The target is a DUF669 domain-containing protein.

Target sequence: MKNINWNNVSEASDARLTAGGYVCGIVRAEDVPEKEYLRIEFDIAEGPYKNYFRDLRDRLNLDKWPSGGVLIRSYKEKAQPFFKSFLTSVQNSNPGYVFQNDETTLSRKLIGMVLGEEEYEYNGEVKTRLRVSSTHSVKAIRDKDFTVPEKKCLAPAATSYTASYEPIDDTSGDLPF

Starting binder sequence: NPPPYSAEELLFMLEILRQMYEQLQDELEEESDDDDEDEPYSATEIAMFAVEDMMEEYMEMYEALQ

The predicted pose of the binder on its target:
């Protein structure tokens, strides 16, 4: 057998990300104080989808992080319990780390993410995307101590209203292609 | 069926979609915040999701021609 350095060979993976639990890393956290939230860019940190969003950004030549790899966490009073759950997930994933209201310290921290499926409608067609359903410790992900939620389906009455959207780019007949 | 688009046409369409995507992201960053975690997606979010899906679809077509 030839002397192959398997450390330099990428594993095969499915083309698209699927619903499931993932060990992730925070790429960057940006404070948006006028809206009272953090914009958190994350990527898959291990497994066959490792670097999925970085690779997607590069494949599509995007200037910004792909929206599937962005988590918003509001620190408005009503949303603070969810923000705290996010912080707990990060602190339980990074021994010795304590968040002290400095979002720049979140860079390169590990976190567990559960991605679930959610329906939306565009131009009368029902489509499905992935969304962060919950955050967890890395240990919870590795131990499979999580539940992938059922697909979140559209309410029947809401679908007609969103189908009347007129996009900025004038996609009459829908997208230009 | 024959391929619907050439590699050059796919790259052109992907560049158009990329510009649309980034414009939609900029619009979302500028929208007034009325987020409730259970609110329906805004029309701008819906358009952004559709453009994302189409870029991935066209990139898969392009890669299949390589």
């Amino acid at each position: 057998m030839k002397n192959i350095n398997w450390n330099n060979v990428s594993e095969a993976s499915d083309a698209r990300l699927t619903a499931g639990g993932y060990v992730c890393g925070i790429v960057r956290a940006e404070d948006v104080p006028e809206k009272e939230y953090l914009r958190i860019e994350f990527d898959i940190a291990e497994g066959p989808y490792k670097n999925y969003f970085r690779d997607l950004r590069d494949r599509l030549n995007l200037d910004k992080w792909p929206s599937g790899g962005v988590l918003i966490r509001s620190y408005k009073e009503k949303a603070q319990p969810f923000f705290k759950s996010f912080l707990t997930s990060v602190q339980n994933s990074n021994p010795g780390y304590v968040f002290q209201n400095d979002e720049t310290t979140l860079s390169r921290k590990l976190i567990g993410m559960v991605l679930g499926e959610e329906e939306y409608e565009y131009n009368g067609e029902v489509k499905t995307r992935l969304r962060v359903s919950s955050t967890h410790s890395v240990k919870a992900i590795r131990d499979k101590d999580f539940t992938v939620p059922e697909k979140k389906c559209l309410a029947p009455a809401a679908t007609s209203y969103t189908a009347s959207y007129e996009p900025i780019d004038d996609t009459s007949g829908d997208l230009p292609f | 069926n024959p391929p619907p688009y050439s590699a050059e046409e796919l790259l052109f369409m992907l560049e158009i979609l990329r510009q649309m995507y980034e414009q939609l992201q900029d619009e979302l960053e500028e929208e007034s915040d009325d987020d409730d975690e259970d609110e329906p997606y805004s029309a701008t979010e819906i358009a952004m999701f559709a453009v994302e899906d189409m870029m991935e679809e066209y990139m898969e077509m392009y890669e299949a021609l390589q």

All structures and binding outcomes here are computed predictions, with no measurements behind them.

## Trial 1: S32L

With S32L, the binder is predicted to hold the target about as tightly as the starting design. The loop serine has no steady contact, whereas leucine rests against target Y37 and I72 and makes a backbone hydrogen bond to target K35. Binder E29 and D35 gain salt bridges, while binder D33 loses its contact with K35. The added contacts bring no clear benefit, and the starting sequence remains the working design.

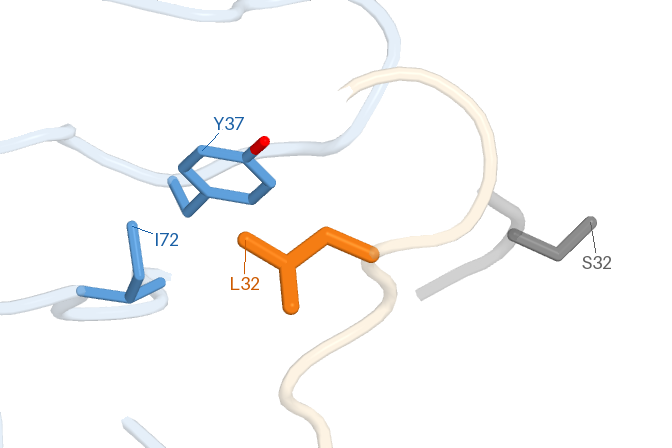
S32L near target Y37 and I72, with the old binder overlaid on the new pose, the old side chain gray, the new one orange and target residues blue. Only one of the repeated predictions is pictured each time, with dashes for its possible hydrogen bonds; the discussion ignores those that don't recur across predictions.

## Trial 2: E22S

The predicted outcome of E22S is an improvement in binding. In the first helix, glutamate hydrogen-bonds to the backbone of target D63 but also brings its negative charge close to that aspartate. Serine hydrogen-bonds to D63 without the charge, and binder R18 gains a salt bridge to the same residue. Relief of repulsion is a likely explanation, apparently outweighing a few contacts lost elsewhere. E22S enters the working design.

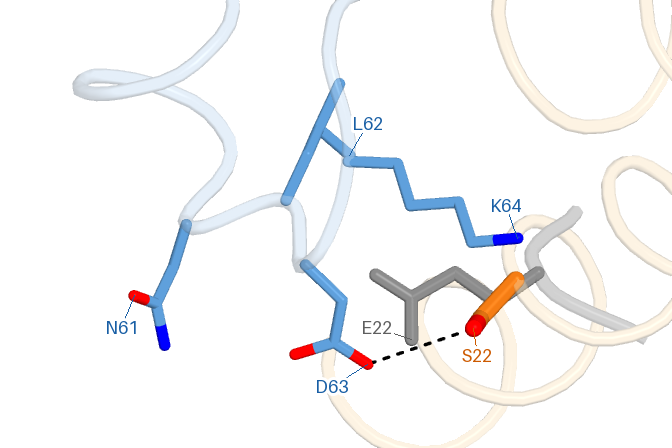
E22S beside target N61, L62, D63 and K64.

## Trial 3: L17W, E30D and I46W

Modelled binding after L17W, E30D and I46W is greatly reduced. In the second helix, isoleucine 46 lies against target Y120 and Y122; tryptophan keeps Y120 but exchanges Y122 for E121 and L154. Binder W17 adds a contact with target P176, D30 preserves a backbone hydrogen bond to target K35, and binder Y41 loses target Y120. Extra bulk may disturb packing at the two target tyrosines, although no single replacement can be blamed. None is kept.

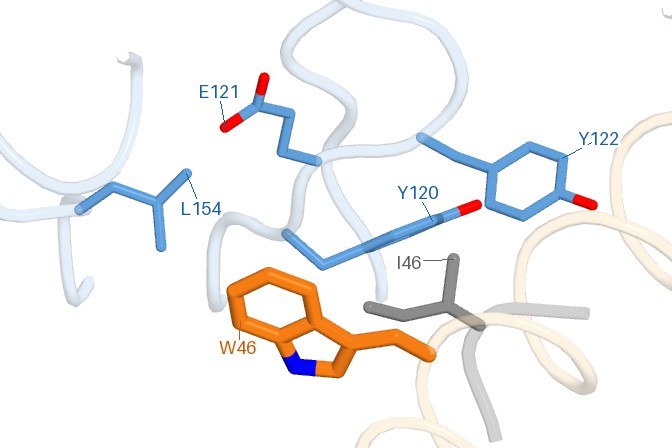
I46W with target Y120, E121, Y122 and L154.

## Trial 4: E39A, Y41F and M55L

With E39A, Y41F and M55L, the binder is expected to hold the target more tightly. Loop position 39 bonds to target R131 through its backbone, which alanine can do as readily as glutamate. Phenylalanine 41 retains the tyrosine's contacts with target E118, Y120, R129 and R131, suggesting that the ring suffices without the hydroxyl. In the second helix, leucine 55 keeps target L60 and gives up L62, while binder F49 gains a backbone hydrogen bond to target R129. These small differences do not identify the source of the gain. All three replacements are carried forward.

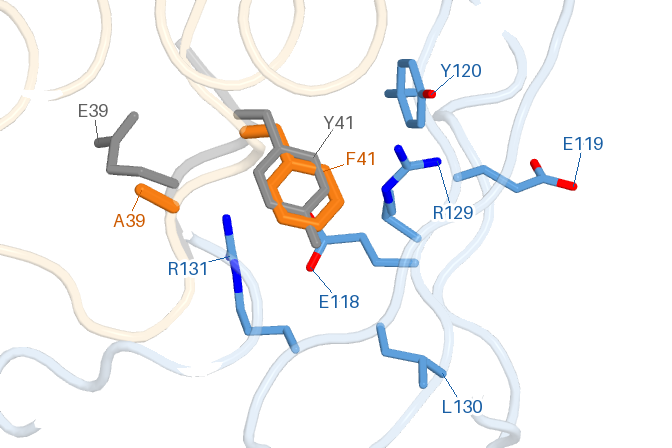
Y41F and E39A near target E118, Y120, R129 and R131.

## Trial 5: S22N, M48L and A50H

The computed outcome of S22N, M48L and A50H is stronger binding. Serine 22 by now only grazes target D63, and the longer, still neutral asparagine restores a hydrogen bond. In the second helix, leucine 48 settles against target S67, which methionine hardly reaches, and histidine 50 keeps alanine's contact with target Y122. Binder Y21 also transfers its hydrogen bonds from target S67 to the backbone of target K64 and W65. A closer fit along this target loop may explain the gain, but the credit cannot be divided. All three join the working design.

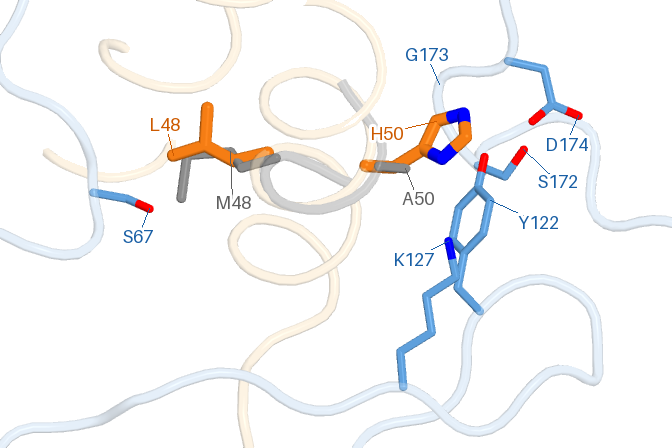
A50H and M48L with nearby target residues, including S67, Y122 and K127.

## Trial 6: Y58V

Predicted binding after Y58V is essentially unchanged. Neither tyrosine nor valine at this second-helix position has a lasting target contact, which probably explains why the ring can be removed. Elsewhere, binder E56 loses its contact with target L60 at no evident cost. The working design keeps Y58.

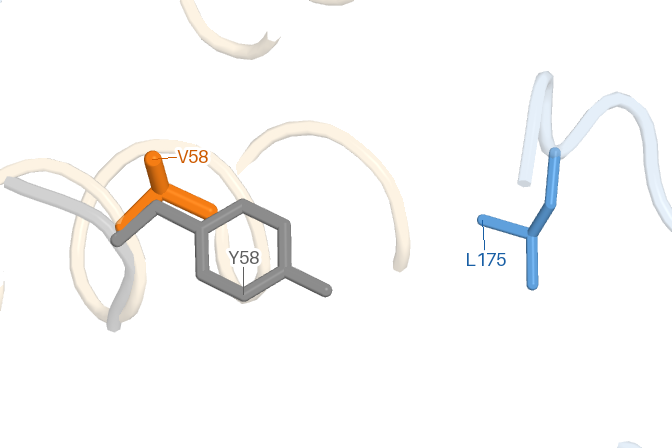
Y58V near target L175.

## Trial 7: M13R, N22Y and E52D

With M13R, N22Y and E52D, the binder is predicted to hold the target more loosely. Arginine 13 gives up methionine's nonpolar contact with target F177. Tyrosine 22 spreads across target L62, D63 and K64 and bonds to the D63 backbone. The shorter aspartate 52 keeps the salt bridge to target R129 but loses glutamate's hydrogen bonds to target S67. The pose shifts, and binder Y21 returns from target K64 and W65 to S67. Any of these changes could contribute, and the set is discarded.

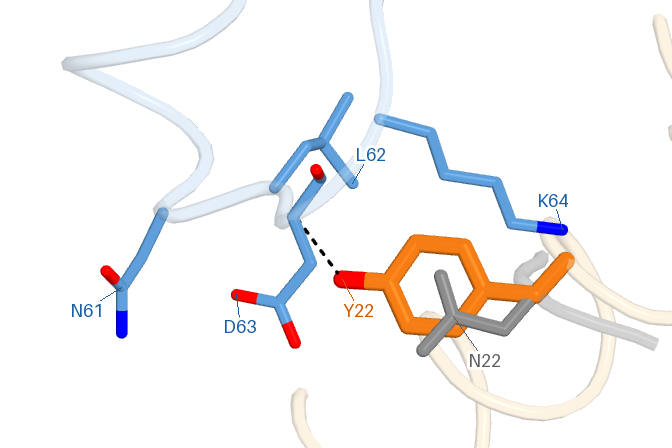
N22Y beside target N61, L62, D63 and K64.

## Trial 8: L17H, E37D and E56Y

The modelled outcome of L17H, E37D and E56Y is weaker binding. Shortening the acid at loop position 37 preserves contact with target F82 but removes a salt bridge to target R73. Tyrosine 56 stays against target L56 while exchanging target L60 for R16, and binder position 17 has no stable contact in either form. Binder Y21 again leaves target K64 and W65. The lost salt bridge and this rearrangement are both plausible causes. The working design stands.

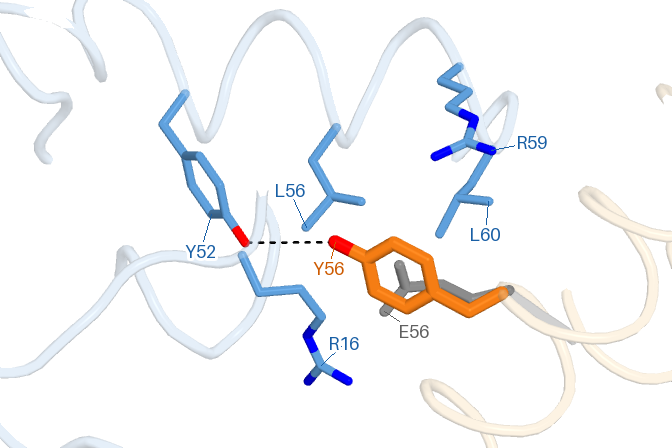
E56Y among target R16, Y52, L56, R59 and L60.

## Trial 9: D26E, E29Y and E30D

Computed binding after D26E, E29Y and E30D stays about the same. At the end of the first helix, binder E29 sits near the like charge of target E30. Tyrosine removes that pairing, hydrogen-bonds to target E30 and R39, and lies against target V32. Binder positions 26 and 30 keep their respective links to target K64 and K35, while binder E45 loses its salt bridge to target R131. The richer local contacts yield no net advantage, and the replacements are not adopted.

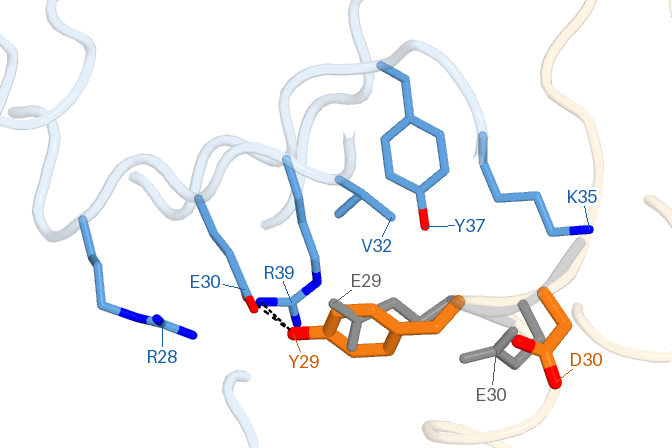
Binder E29Y and E30D near target E30, V32, K35, Y37 and R39.

## Trial 10: M13I, D35Q and D53E

With M13I, D35Q and D53E, the binder is expected to hold the target much as the working design does. Isoleucine 13 loses target F177. In the loop, aspartate 35 hydrogen-bonds to target S74 and contacts K76, K78 and A79, whereas glutamine only brushes S74 and A79. Glutamate 53 moves a salt bridge from target R129 to K127. The lost contacts may be dispensable or offset by the new pairing. Nothing is carried forward.

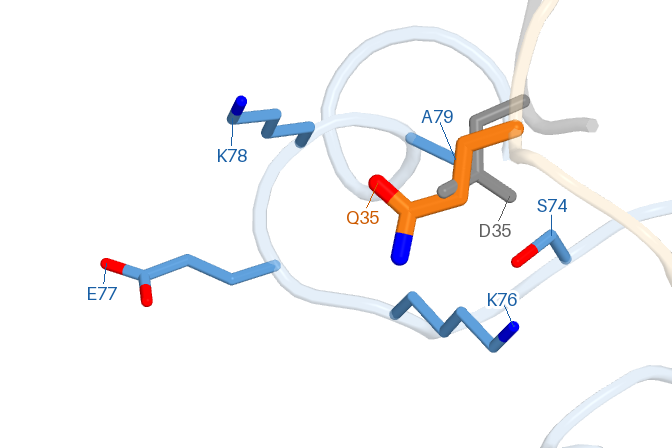
D35Q beside target S74, K76, K78 and A79.

## Trial 11: E45F, H50Y and E63D

The predicted outcome of E45F, H50Y and E63D is a loss of binding strength. All three lie in the second helix. Phenylalanine 45 cannot form glutamate's salt bridge to target R131, and aspartate 63 no longer reaches target R59. Tyrosine 50 contacts target Y122 as histidine does. Reduced charge pairing may be responsible, although the E45 bridge also disappears in trial 9 without a net penalty. The working design is retained.

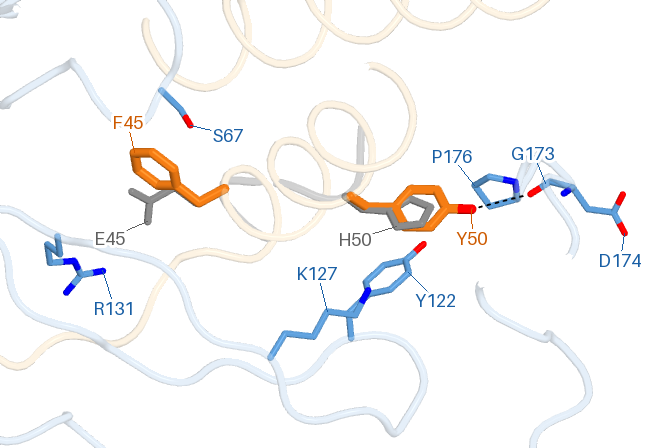
H50Y and E45F with nearby target residues, including S67, Y122 and R131.

## Trial 12: I46K

Modelled binding after I46K shows little change. Lysine keeps isoleucine's contacts with target Y120 and Y122 and adds a hydrogen bond to the backbone of target E121, while binder E45 loses its salt bridge. The flexible hydrocarbon stem of lysine appears able to serve both tyrosines, unlike the tryptophan of trial 3. The working design keeps I46.

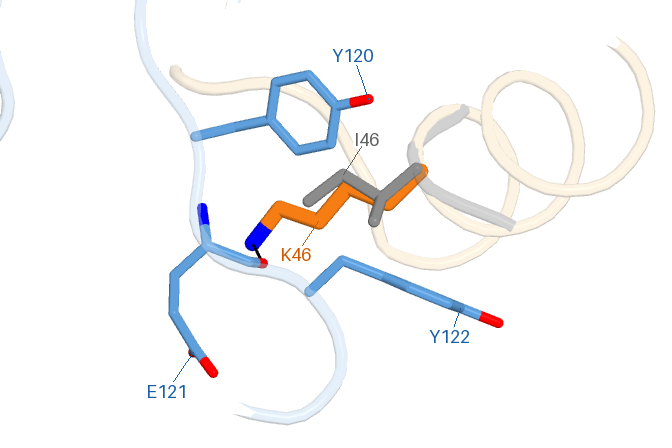
I46K against target Y120, E121 and Y122.

## Trial 13: E29Y

With E29Y alone, the binder is predicted to hold the target about as well as the working design. As in trial 9, tyrosine replaces a like-charge approach to target E30 with hydrogen bonds to target E30 and R39 and packing that includes V32. The contacts do not explain the lack of benefit, but the result argues against a gain having been masked by the other replacements in that trial. Binder E29 stays.

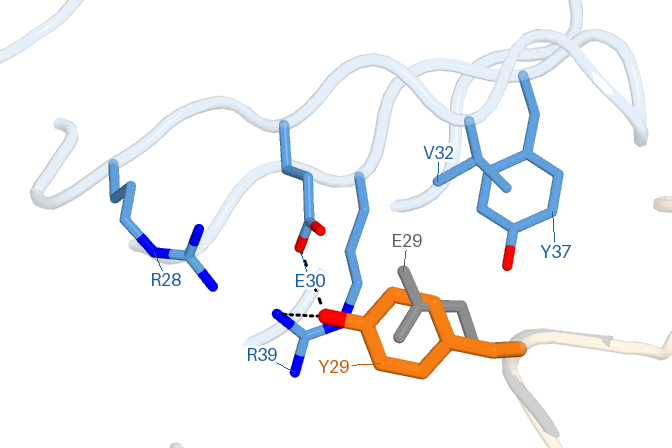
E29Y among target R28, E30, V32, Y37 and R39.

## Trial 14: R18I

The computed outcome of R18I is weaker binding. In the first helix, arginine hydrogen-bonds to the backbone of target L60 and rests against target N61. Isoleucine preserves the N61 contact, but its side chain cannot donate a hydrogen bond. This single replacement ties the loss to position 18, probably through the missing bond and perhaps also the removal of positive charge near target D63. R18 is retained.

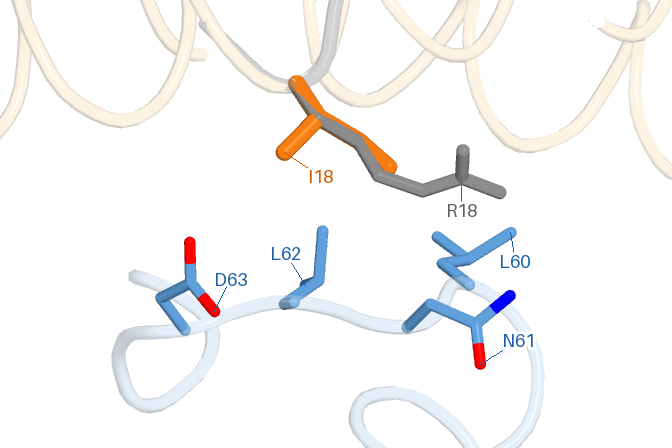
R18I beside target L60, N61, L62 and D63.

## Trial 15: D33Y, E45Q and H50V

Expected binding after D33Y, E45Q and H50V is roughly unchanged. In the loop, tyrosine 33 keeps target I72 and trades S74 for Y37. Neutral glutamine 45 gives up the salt bridge to target R131, and valine 50 maintains contact with target Y122. The result suggests some tolerance at all three positions, and none of the replacements is adopted.

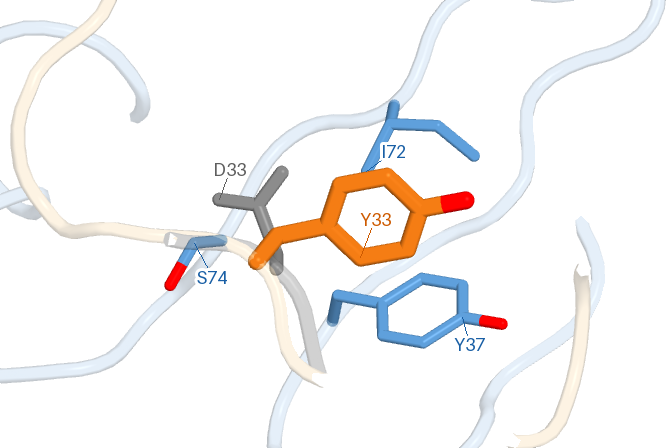
D33Y near target Y37, I72 and S74.

## Trial 16: L17E, N22M and E52Q

With L17E, N22M and E52Q, the binder is modelled as holding the target less tightly. Methionine 22 touches target D63 without asparagine's hydrogen bond. Glutamine 52 loses both the salt bridge to target R129 and the hydrogen bonds to target S67, while binder position 17 still lacks a steady partner. Binder Y21 once more switches from target K64 and W65 to S67. The parallel with trial 7 points toward positions 22 and 52 without separating them. The set is discarded.

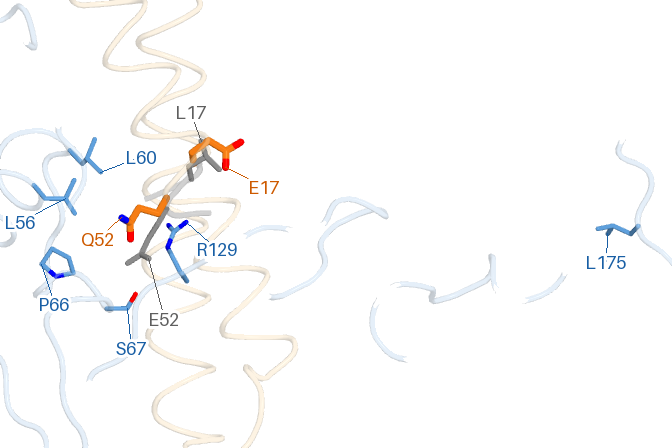
E52Q and L17E with nearby target residues, including L56, L60, S67 and R129.

## Trial 17: E31Q

The predicted outcome of E31Q is no appreciable change in binding. Glutamate and glutamine at this loop position both only skim target K35 and Y37, so the charge probably contributes little. The salt bridge between binder E45 and target R131 again disappears without evident cost. The working design keeps E31.

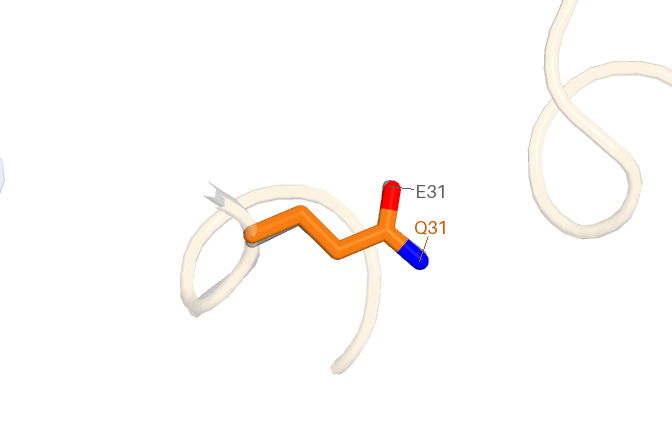
E31Q, with no target residue close enough to be drawn.

## The final design and what the target favors

The best design is the one from trial 5, which is predicted to bind far better than the start and has a confidently modelled interface. Its net replacements are E22N (by way of serine), E39A, Y41F, M48L, A50H and M55L.

Final binder sequence: NPPPYSAEELLFMLEILRQMYNQLQDELEEESDDDDEDAPFSATEIALFHVEDMLEEYMEMYEALQ

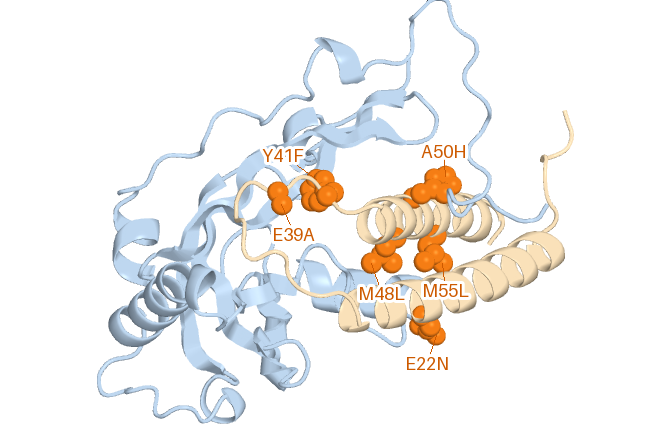
The final complex, with the target pale blue, the binder pale orange and side chains that differ from the start as orange spheres.

Along target L60 to S67, the predictions favor well-placed hydrogen bonds. Single replacements give the clearest evidence, supporting arginine at binder position 18 and a small, neutral, polar residue at 22, opposite target D63. Binder Y21 bonds to the backbone of target K64 and W65, an arrangement lost in three designs with weaker predicted binding.

At target Y120, Y122, R129 and R131, the favored design uses the aromatic rings of binder F41 and F49, backbone hydrogen bonds from positions 39 and 49, and a side chain at 46 that reaches both tyrosines. Binder leucines 48 and 55 cover target S67 and L60. Glutamates at binder positions 37, 52 and 63 pair with target R73, R129 and R59, respectively, although the support for these leucines and glutamates comes from combined replacements.

The predictions argue against glutamate at binder position 22 and isoleucine at 18. Less directly, they disfavor large hydrophobic residues at 22, tryptophan at 46, shorter acids at 37, 52 and 63, and loss of the charge at 52. Binder positions 29, 31, 32 and 58 tolerate the replacements tried, but the extra contacts at 29 and 32 bring no predicted gain in binding.